Side-chain changes in a nanobody directed at an outer membrane beta-barrel protein

The target is the outer membrane protein beta-barrel domain-containing protein from Acidobacteriaceae.

Target sequence: MNLRSSFFLPLVLALTCATLQAQARLAIYGTVGGESVAHQSWTTAGTLGAYVGVSGAGPISLAIDGRADLSSNIKSGLFGPRLAIHPPVFPIKPYIELLIGGSGVKNGSTSFAARYVLGADTTILPRVDWRILDFSDGLNDIAGSHPKTLSTGLVLRF

Starting nanobody, numbered sequentially along the chain: QVQLVESGGGSVQAGGSLRLSCAASGRTSSIYFMAWFRQAPGKERENVAVISTRNGKAYYAESVKGRFTISRDNAKNTVYLQMNSLKPEDTAVYYCAAIDSLYSSPSNPLDYDYWGQGTQVTVSS

Structure prediction before any mutation:
């Protein structure tokens, strides 16, 4: 009996209810790219995720981001704060994230993961961003290494 | 959801002044930036000035710095563009625009969610 795994469902329901009850700005995104583990060659990886805006002050915005990374080697589910800059004189919107959650090798156990993200978005159509680059790297070792990802894709803003 | 109405356009001699107004109505509490754009005949629409509704900071195109001032009446959701020392090159249709998203860039016209219909400004030499 694993009662700890049932914590995830109430957390997901609570986050869903909060977004339905609050005036939050939602974005969803999908990216494709590569992942490198322990300086090995890069393998194909995909990411799906969403972020919900929390606050903004001038050219700076704060959001909560959640993402799932899938590759042939590693699977992860992560969430955390997203800080973005929206320069008034330049259309590139850089961001950083600090994410925590779970990650595991294929056919292995899931362990705690902490990662940072550096990226940049630019608007190419109303409510659509090109995620020019999304780079992430581990802050802790997973199976003796720091997995890195590099990807590009699209963001839909609602 | 948000309506923008410009006023104050007209004709003026070079060296003169005009004051444009943009009244916002509807769901204005979600607006993060308001801006003025202009479009001269045969040219692309360009940003003139931007103001944050949160802290009131203003940003200007280089061609209008020192001559134009953007300001906002917090209580009335109205934005003004004071245009001084006008030149014939300032002749254009002036548009008010607004952003209602935390994820938008105020320098990118594709990020502006609401636009007014425009008001003509003509500067004769």
């Amino acid at each position: 009996m694993n009662l700890r795994s049932s914590f995830f469902l109430p957390l997901v329901l609570a986050l869903t209810c909060a977004t339905l009850q609050a005036q939050a700005r939602l974005a969803i995104y999908g990216t494709v790219g590569g992942e490198s583990v322990a300086h090995q060659s890069w393998t194909t990886a995909g990411t799906l995720g969403a972020y919900v805006g929390v606050s903004g002050a001038g050219p700076i915005s704060l959001a909560i981001d959640g993402r799932a990374d899938l590759s042939s080697n590693i699977k992860s589910g992560l969430f955390g704060p997203r800080l973005a800059i929206h320069p008034p004189v330049f259309p590139i919107k850089p961001y950083i994230e600090l994410l925590i959650g779970g990650s595991g090798v294929k056919n292995g156990s899931t362990s705690f993961a902490a990662r940072y993200v550096l990226g940049a978005d630019t608007t190419i159509l109303p409510r659509v961003d090109w995620r020019i680059l999304d780079f992430s790297d581990g802050l802790n070792d997973i199976a003796g290494s720091h997995p890195k990802t590099l990807s590009t894709g699209l963001v839909l803003r609602f | 959801q948000v309506q923008l109405v410009e006023s104050g356009g007209g004709s003026v001699q070079a060296g003169g002044s005009l004051r444009l107004s943009c009244a916002a109505s509807g769901r204005t509490s979600s607006i993060y930036f308001m801006a003025w754009f202009r479009q001269a005949p045969g040219k692309e629409r360009e940003n003139v000035a931007v103001i944050s509704t949160r802290n009131g900071k203003a940003y200007y195109a280089e061609s209008v710095k020192g001559r134009f001032t953007i300001s906002r009446d917090n209580a009335k959701n109205t934005v003004y563009l004071q245009m001084n020392s006008l030149k014939p090159e300032d002749t254009a249709v002036y548009y008010c625009a607004a952003i209602d998203s935390l994820y938008s860039s105020p320098s990118n016209p594709l990020d502006y969610d609401y636009w007014g219909q425009g008001t003509q400004v003509t500067v004769s030499s």

All complexes described here are computed models, and every outcome is a prediction drawn from them rather than a measurement.

The first candidate carries S104->Y in the binder's CDR3, and its predicted affinity is lower than that of the starting design. The serine hydrogen-bonds to target H86 through its backbone. With tyrosine, the model cannot place the binder reliably, so there are no new contacts to compare, although a bulky ring may be hard to accommodate here. The starting sequence remains the working design.

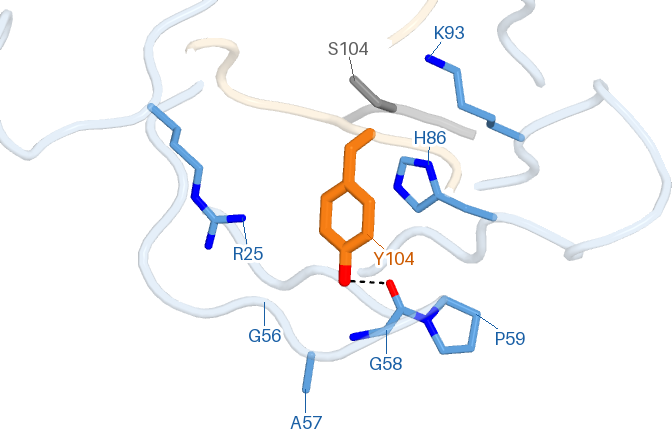
Binder mutation S104->Y, with the old side chain in gray, the new one in orange and target residues, including R25, H86 and K93, in blue. Throughout, dashed lines are the polar contacts of just the one model drawn; a bond that most other predictions lack is treated as absent in the text.

At the same position, S104->G comes out far ahead in the prediction. Glycine gives up the hydrogen bond to target H86 and only grazes that residue and target R157. Contacts shift along the loop: binder D100 trades its salt bridge with target R127 for a backbone hydrogen bond, binder S107 gains a bond to the backbone of target P87, and binder L102 and S105 lose bonds to target H86 and F90, respectively. Glycine's small size and backbone freedom may let CDR3 settle more comfortably. The mutation enters the working design.

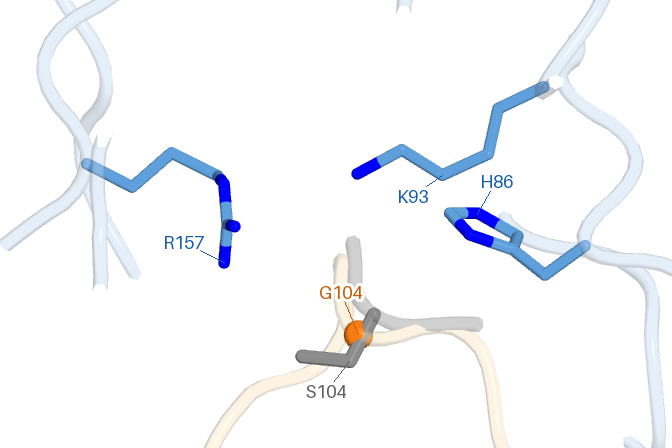
Binder mutation S104->G beside target H86, K93 and R157.

L110->F, further along CDR3, is expected to hurt. Leucine rests against target I124, and phenylalanine keeps that contact while reaching target L125 and P126. The wider nonpolar contact does not explain the loss, though the rigid ring may fit less easily than a branched chain. Leucine stays.

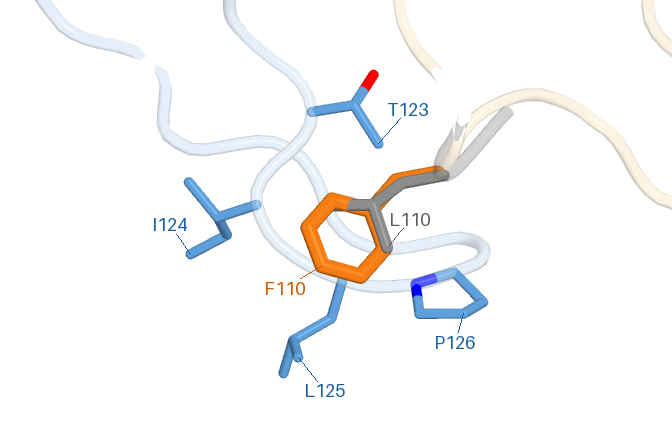
Binder mutation L110->F with target T123, I124, L125 and P126.

With Y103->E in CDR3, predicted affinity is higher. Tyrosine lies against target R25, Y51, G53 and R157 and hydrogen-bonds to the backbone of R25 and G53. Glutamate still touches Y51 and R157 and keeps a backbone bond to target K93, but now leans on target H86, hydrogen-bonds to target S61 and forms a salt bridge with target R82. Binder S101 also gains a hydrogen bond to target R157. A carboxylate suits these basic surroundings, and its new partners plausibly make up for the lost ring. The working design becomes Y103->E/S104->G.

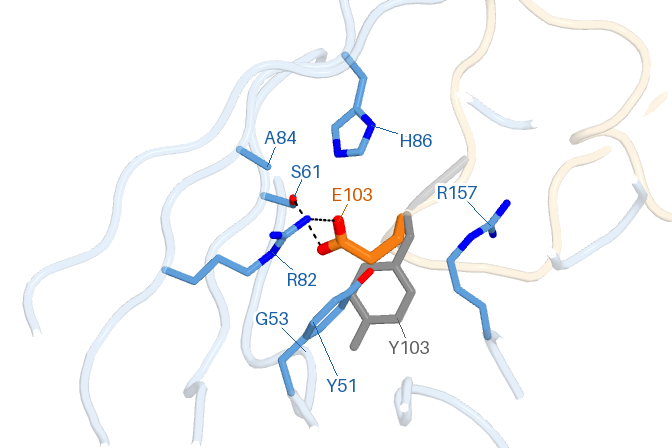
Binder mutation Y103->E among target Y51, S61, R82, H86 and R157.

The next candidate, D113->W in CDR3, comes out behind in the prediction. Aspartate forms a salt bridge with target R127, whereas tryptophan lies against both R127 and target R157. Binder D100 loses its backbone bond to R127, and binder L102 picks up contact with target V54. Aromatic contact with the arginines seems a poor substitute for the charge pair, and the aspartate is retained.

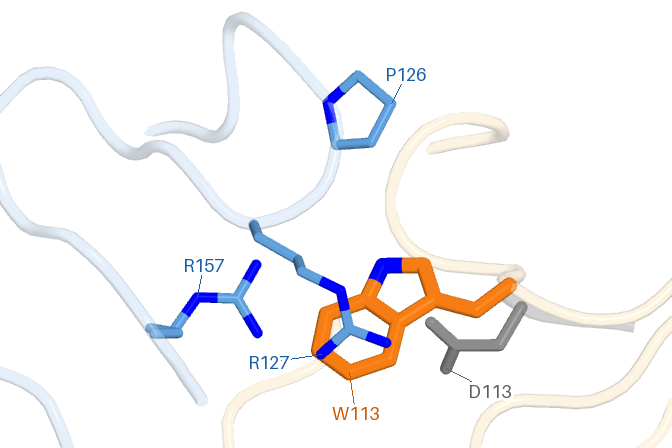
Binder mutation D113->W with target P126, R127 and R157.

In CDR2, N55->Q leaves predicted affinity about the same. Asparagine only brushes target A57 and G58, while the longer glutamine rests on A57 and hydrogen-bonds to the backbone of G58. The cost of ordering a more flexible side chain may cancel these gains. The mutation is not carried forward.

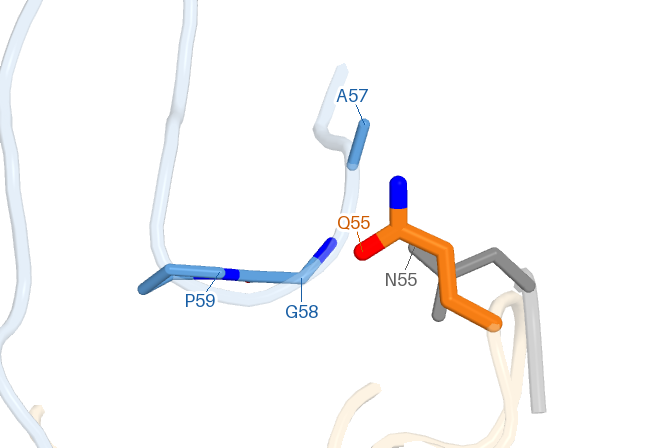
Binder mutation N55->Q near target A57, G58 and P59.

F33->W, in CDR1, is expected to help. Phenylalanine covers target G58, and the larger indole extends over target P59 as well. Binder R54 and P106 gain contact with target A57 and H86, respectively, while binder S101 loses its bond to target R157. A glycine-proline stretch offers accessible backbone and a nonpolar ring, which probably suit a broad aromatic face. The working design is now F33->W/Y103->E/S104->G.

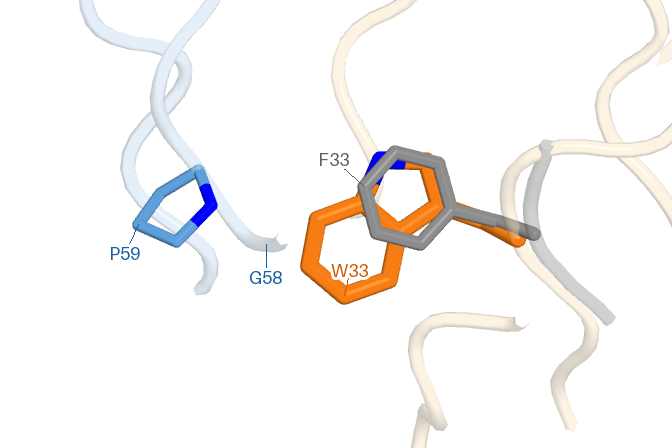
Binder mutation F33->W with target G58 and P59.

The CDR3 mutation D100->E makes no appreciable difference to the prediction. Aspartate bonds to target R127 through its backbone, whereas glutamate makes only glancing contact there. The hydrogen bond between binder S101 and target R157 returns, perhaps in compensation. The working design keeps D100.

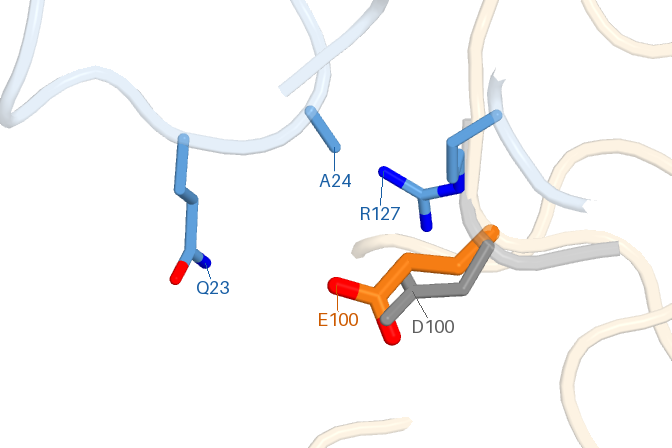
Binder mutation D100->E near target Q23, A24 and R127.

A candidate with S107->N, also in CDR3, comes out roughly level in the prediction. Serine sits along the target loop at P88, V89 and F90 and hydrogen-bonds to the backbone of P87 and F90. Asparagine occupies the same surface and bonds to the backbone of V89 instead. One small polar residue appears to stand in for the other, and serine is kept.

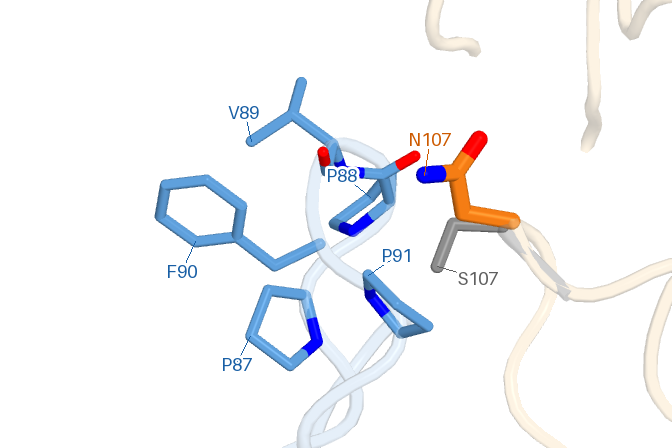
Binder mutation S107->N along target residues P87 to P91.

For R54->N in CDR2, predicted affinity is essentially unchanged. Arginine's contact with target A57 gives way to hydrogen bonds from asparagine to the backbone of target G56 and G58, and binder S101 regains its bond to target R157. The exchange seems to be an even one, and the working design retains arginine.

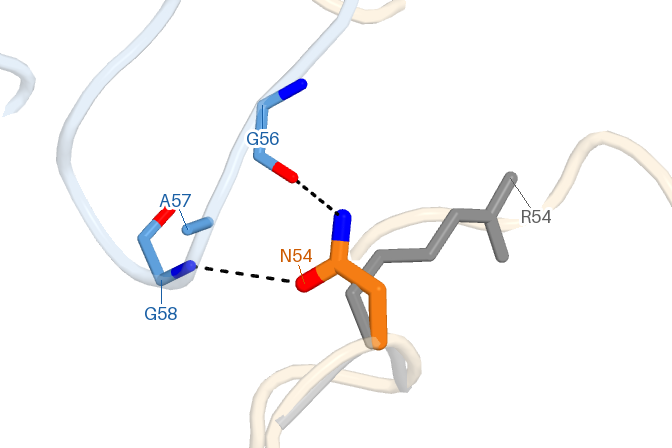
Binder mutation R54->N with target G56, A57 and G58.

Back in CDR3, S105->H lowers predicted affinity. Serine touches only target K93, while histidine spreads across target H86, P91, I92 and K93 and bonds to the backbone of target P87 and F90. At the same time, binder E103 and P106 lose contact with H86, and P106 also leaves target P88. The ring may win its contacts by displacing more useful ones, and it is not adopted.

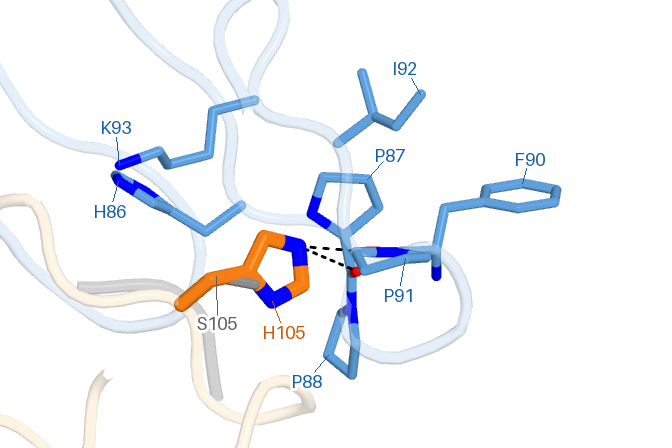
Binder mutation S105->H among target H86, P87, F90, P91, I92 and K93.

The adjacent mutation P106->Y falls far behind in the prediction. Proline fits against target H86 and P88; tyrosine keeps P88 but exchanges H86 for target P59. Binder W33 loses its contact with P59, binder S52 its hydrogen bond to the backbone of target G58, and binder R54 its contact with target A57. The tyrosine probably intrudes where CDR1 and CDR2 meet the target, and removing proline may also loosen CDR3. Proline remains.

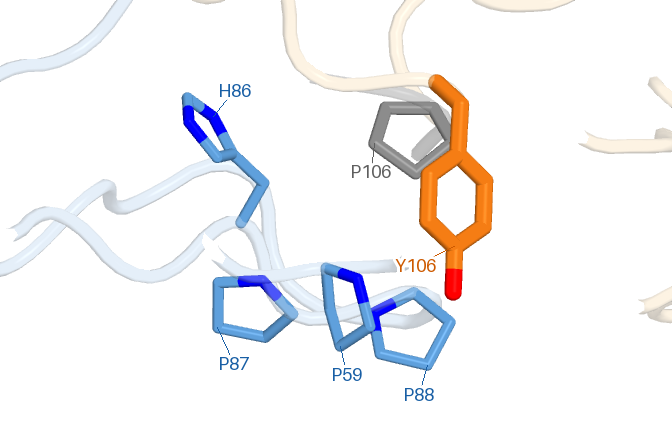
Binder mutation P106->Y with target P59, H86, P87 and P88.

E103->T is expected to hurt relative to the working design. Threonine preserves the backbone bond to target K93 but none of glutamate's contacts with target Y51, S61, R82 and H86. Binder Y32 and R54 also lose their contacts with target R25 and A57, respectively, although binder L102 reaches target V54 and binder G104 bonds to H86. Threonine is probably too short to span this site, and glutamate stays.

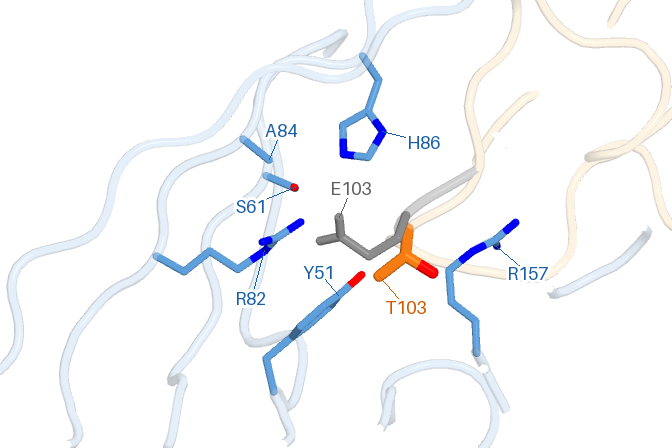
Binder mutation E103->T among target Y51, S61, R82 and H86.

With E103->F, the prediction is about even with the working design. Phenylalanine cannot make glutamate's polar links to target S61 and R82, but it lies against target R25, Y51, G53 and R157 and keeps the backbone bond to target K93. Binder G104 gains a backbone bond to target H86, while binder Y32 loses its bond to R25. The salt bridge thus appears replaceable by aromatic packing. The contacts do not explain why the similar tyrosine trailed glutamate, though that comparison preceded F33->W. Glutamate is retained.

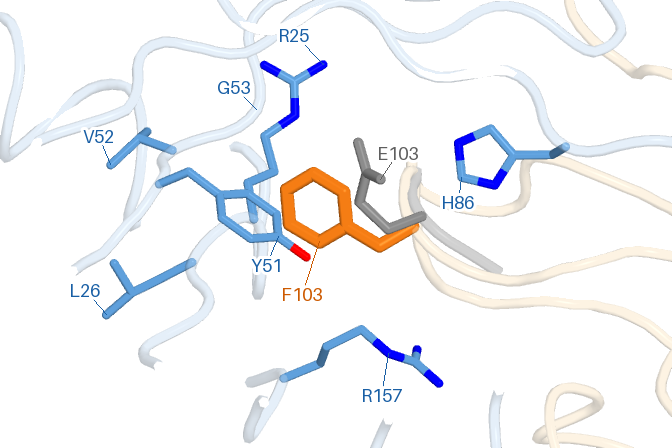
Binder mutation E103->F among target R25, Y51, G53, H86 and R157.

S107->V is expected neither to help nor to hurt. Valine lacks the hydroxyl that bonds to the backbone of target P87 and F90, and it shifts from target P88 toward P91 while staying on V89 and F90. Binder E103 also gains contact with target R157. Nonpolar contact with this hydrophobic loop may offset the lost hydrogen bonds. The working design is unchanged.

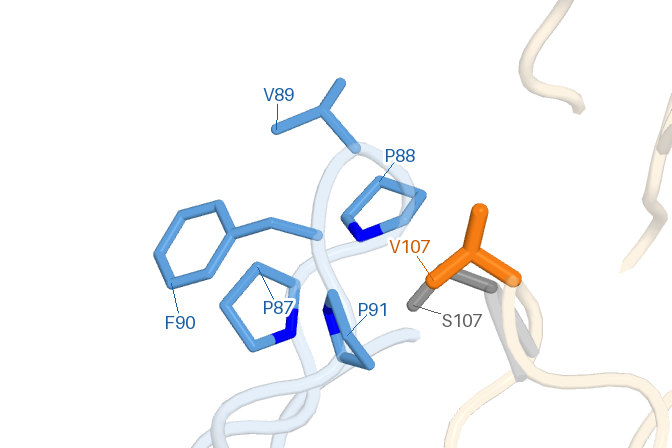
Binder mutation S107->V along target residues P87 to P91.

The candidate carrying N108->H in CDR3 comes out behind in the prediction. Asparagine touches target P91 and hydrogen-bonds to the backbone of target T123. Histidine keeps the bond and leans on T123 but leaves P91, which suggests that bridging these parts of the target is useful. Asparagine is kept.

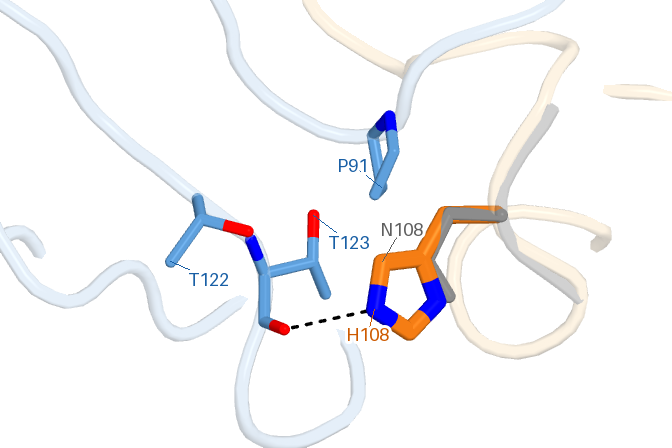
Binder mutation N108->H with target P91, T122 and T123.

The best design overall is F33->W/Y103->E/S104->G. Its predicted affinity is far higher than that of the starting nanobody, and its interface is modeled with confidence.

Final sequence: QVQLVESGGGSVQAGGSLRLSCAASGRTSSIYWMAWFRQAPGKERENVAVISTRNGKAYYAESVKGRFTISRDNAKNTVYLQMNSLKPEDTAVYYCAAIDSLEGSPSNPLDYDYWGQGTQVTVSS

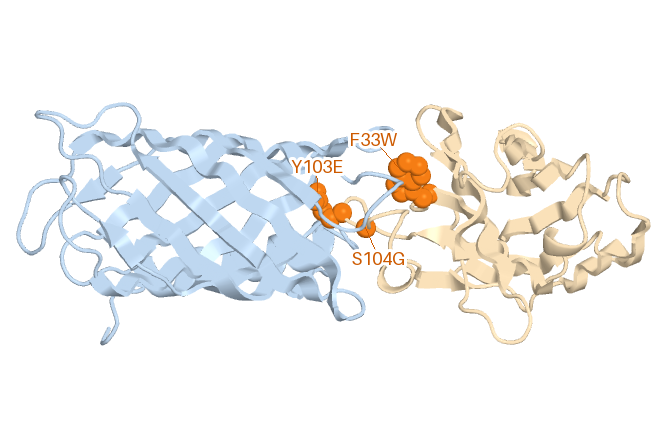
The whole final complex, with the target in pale blue, the binder in pale orange and the changes F33->W/Y103->E/S104->G as orange spheres.

Against this target, the predictions favor an interface carried mainly by CDR3. They favor glycine at binder position 104, the source of the largest predicted gain, and a side chain at 103 long enough to engage the strands around target Y51, either glutamate paired with target R82 or phenylalanine. On the binder they also prefer a small serine at 105, proline at 106 against target H86 and P88, asparagine at 108, leucine at 110 on target I124, and aspartate at 113 opposite target R127. Outside CDR3, tryptophan at binder position 33 is favored as a cover for target G58 and P59. Binder positions 54, 55, 100 and 107 tolerate the alternatives tried without benefiting from them. The predictions disfavor threonine at 103 and aromatic rings at 104, 105, 106, 108 and 113, as well as phenylalanine at 110, even where the larger side chain touches more of the target.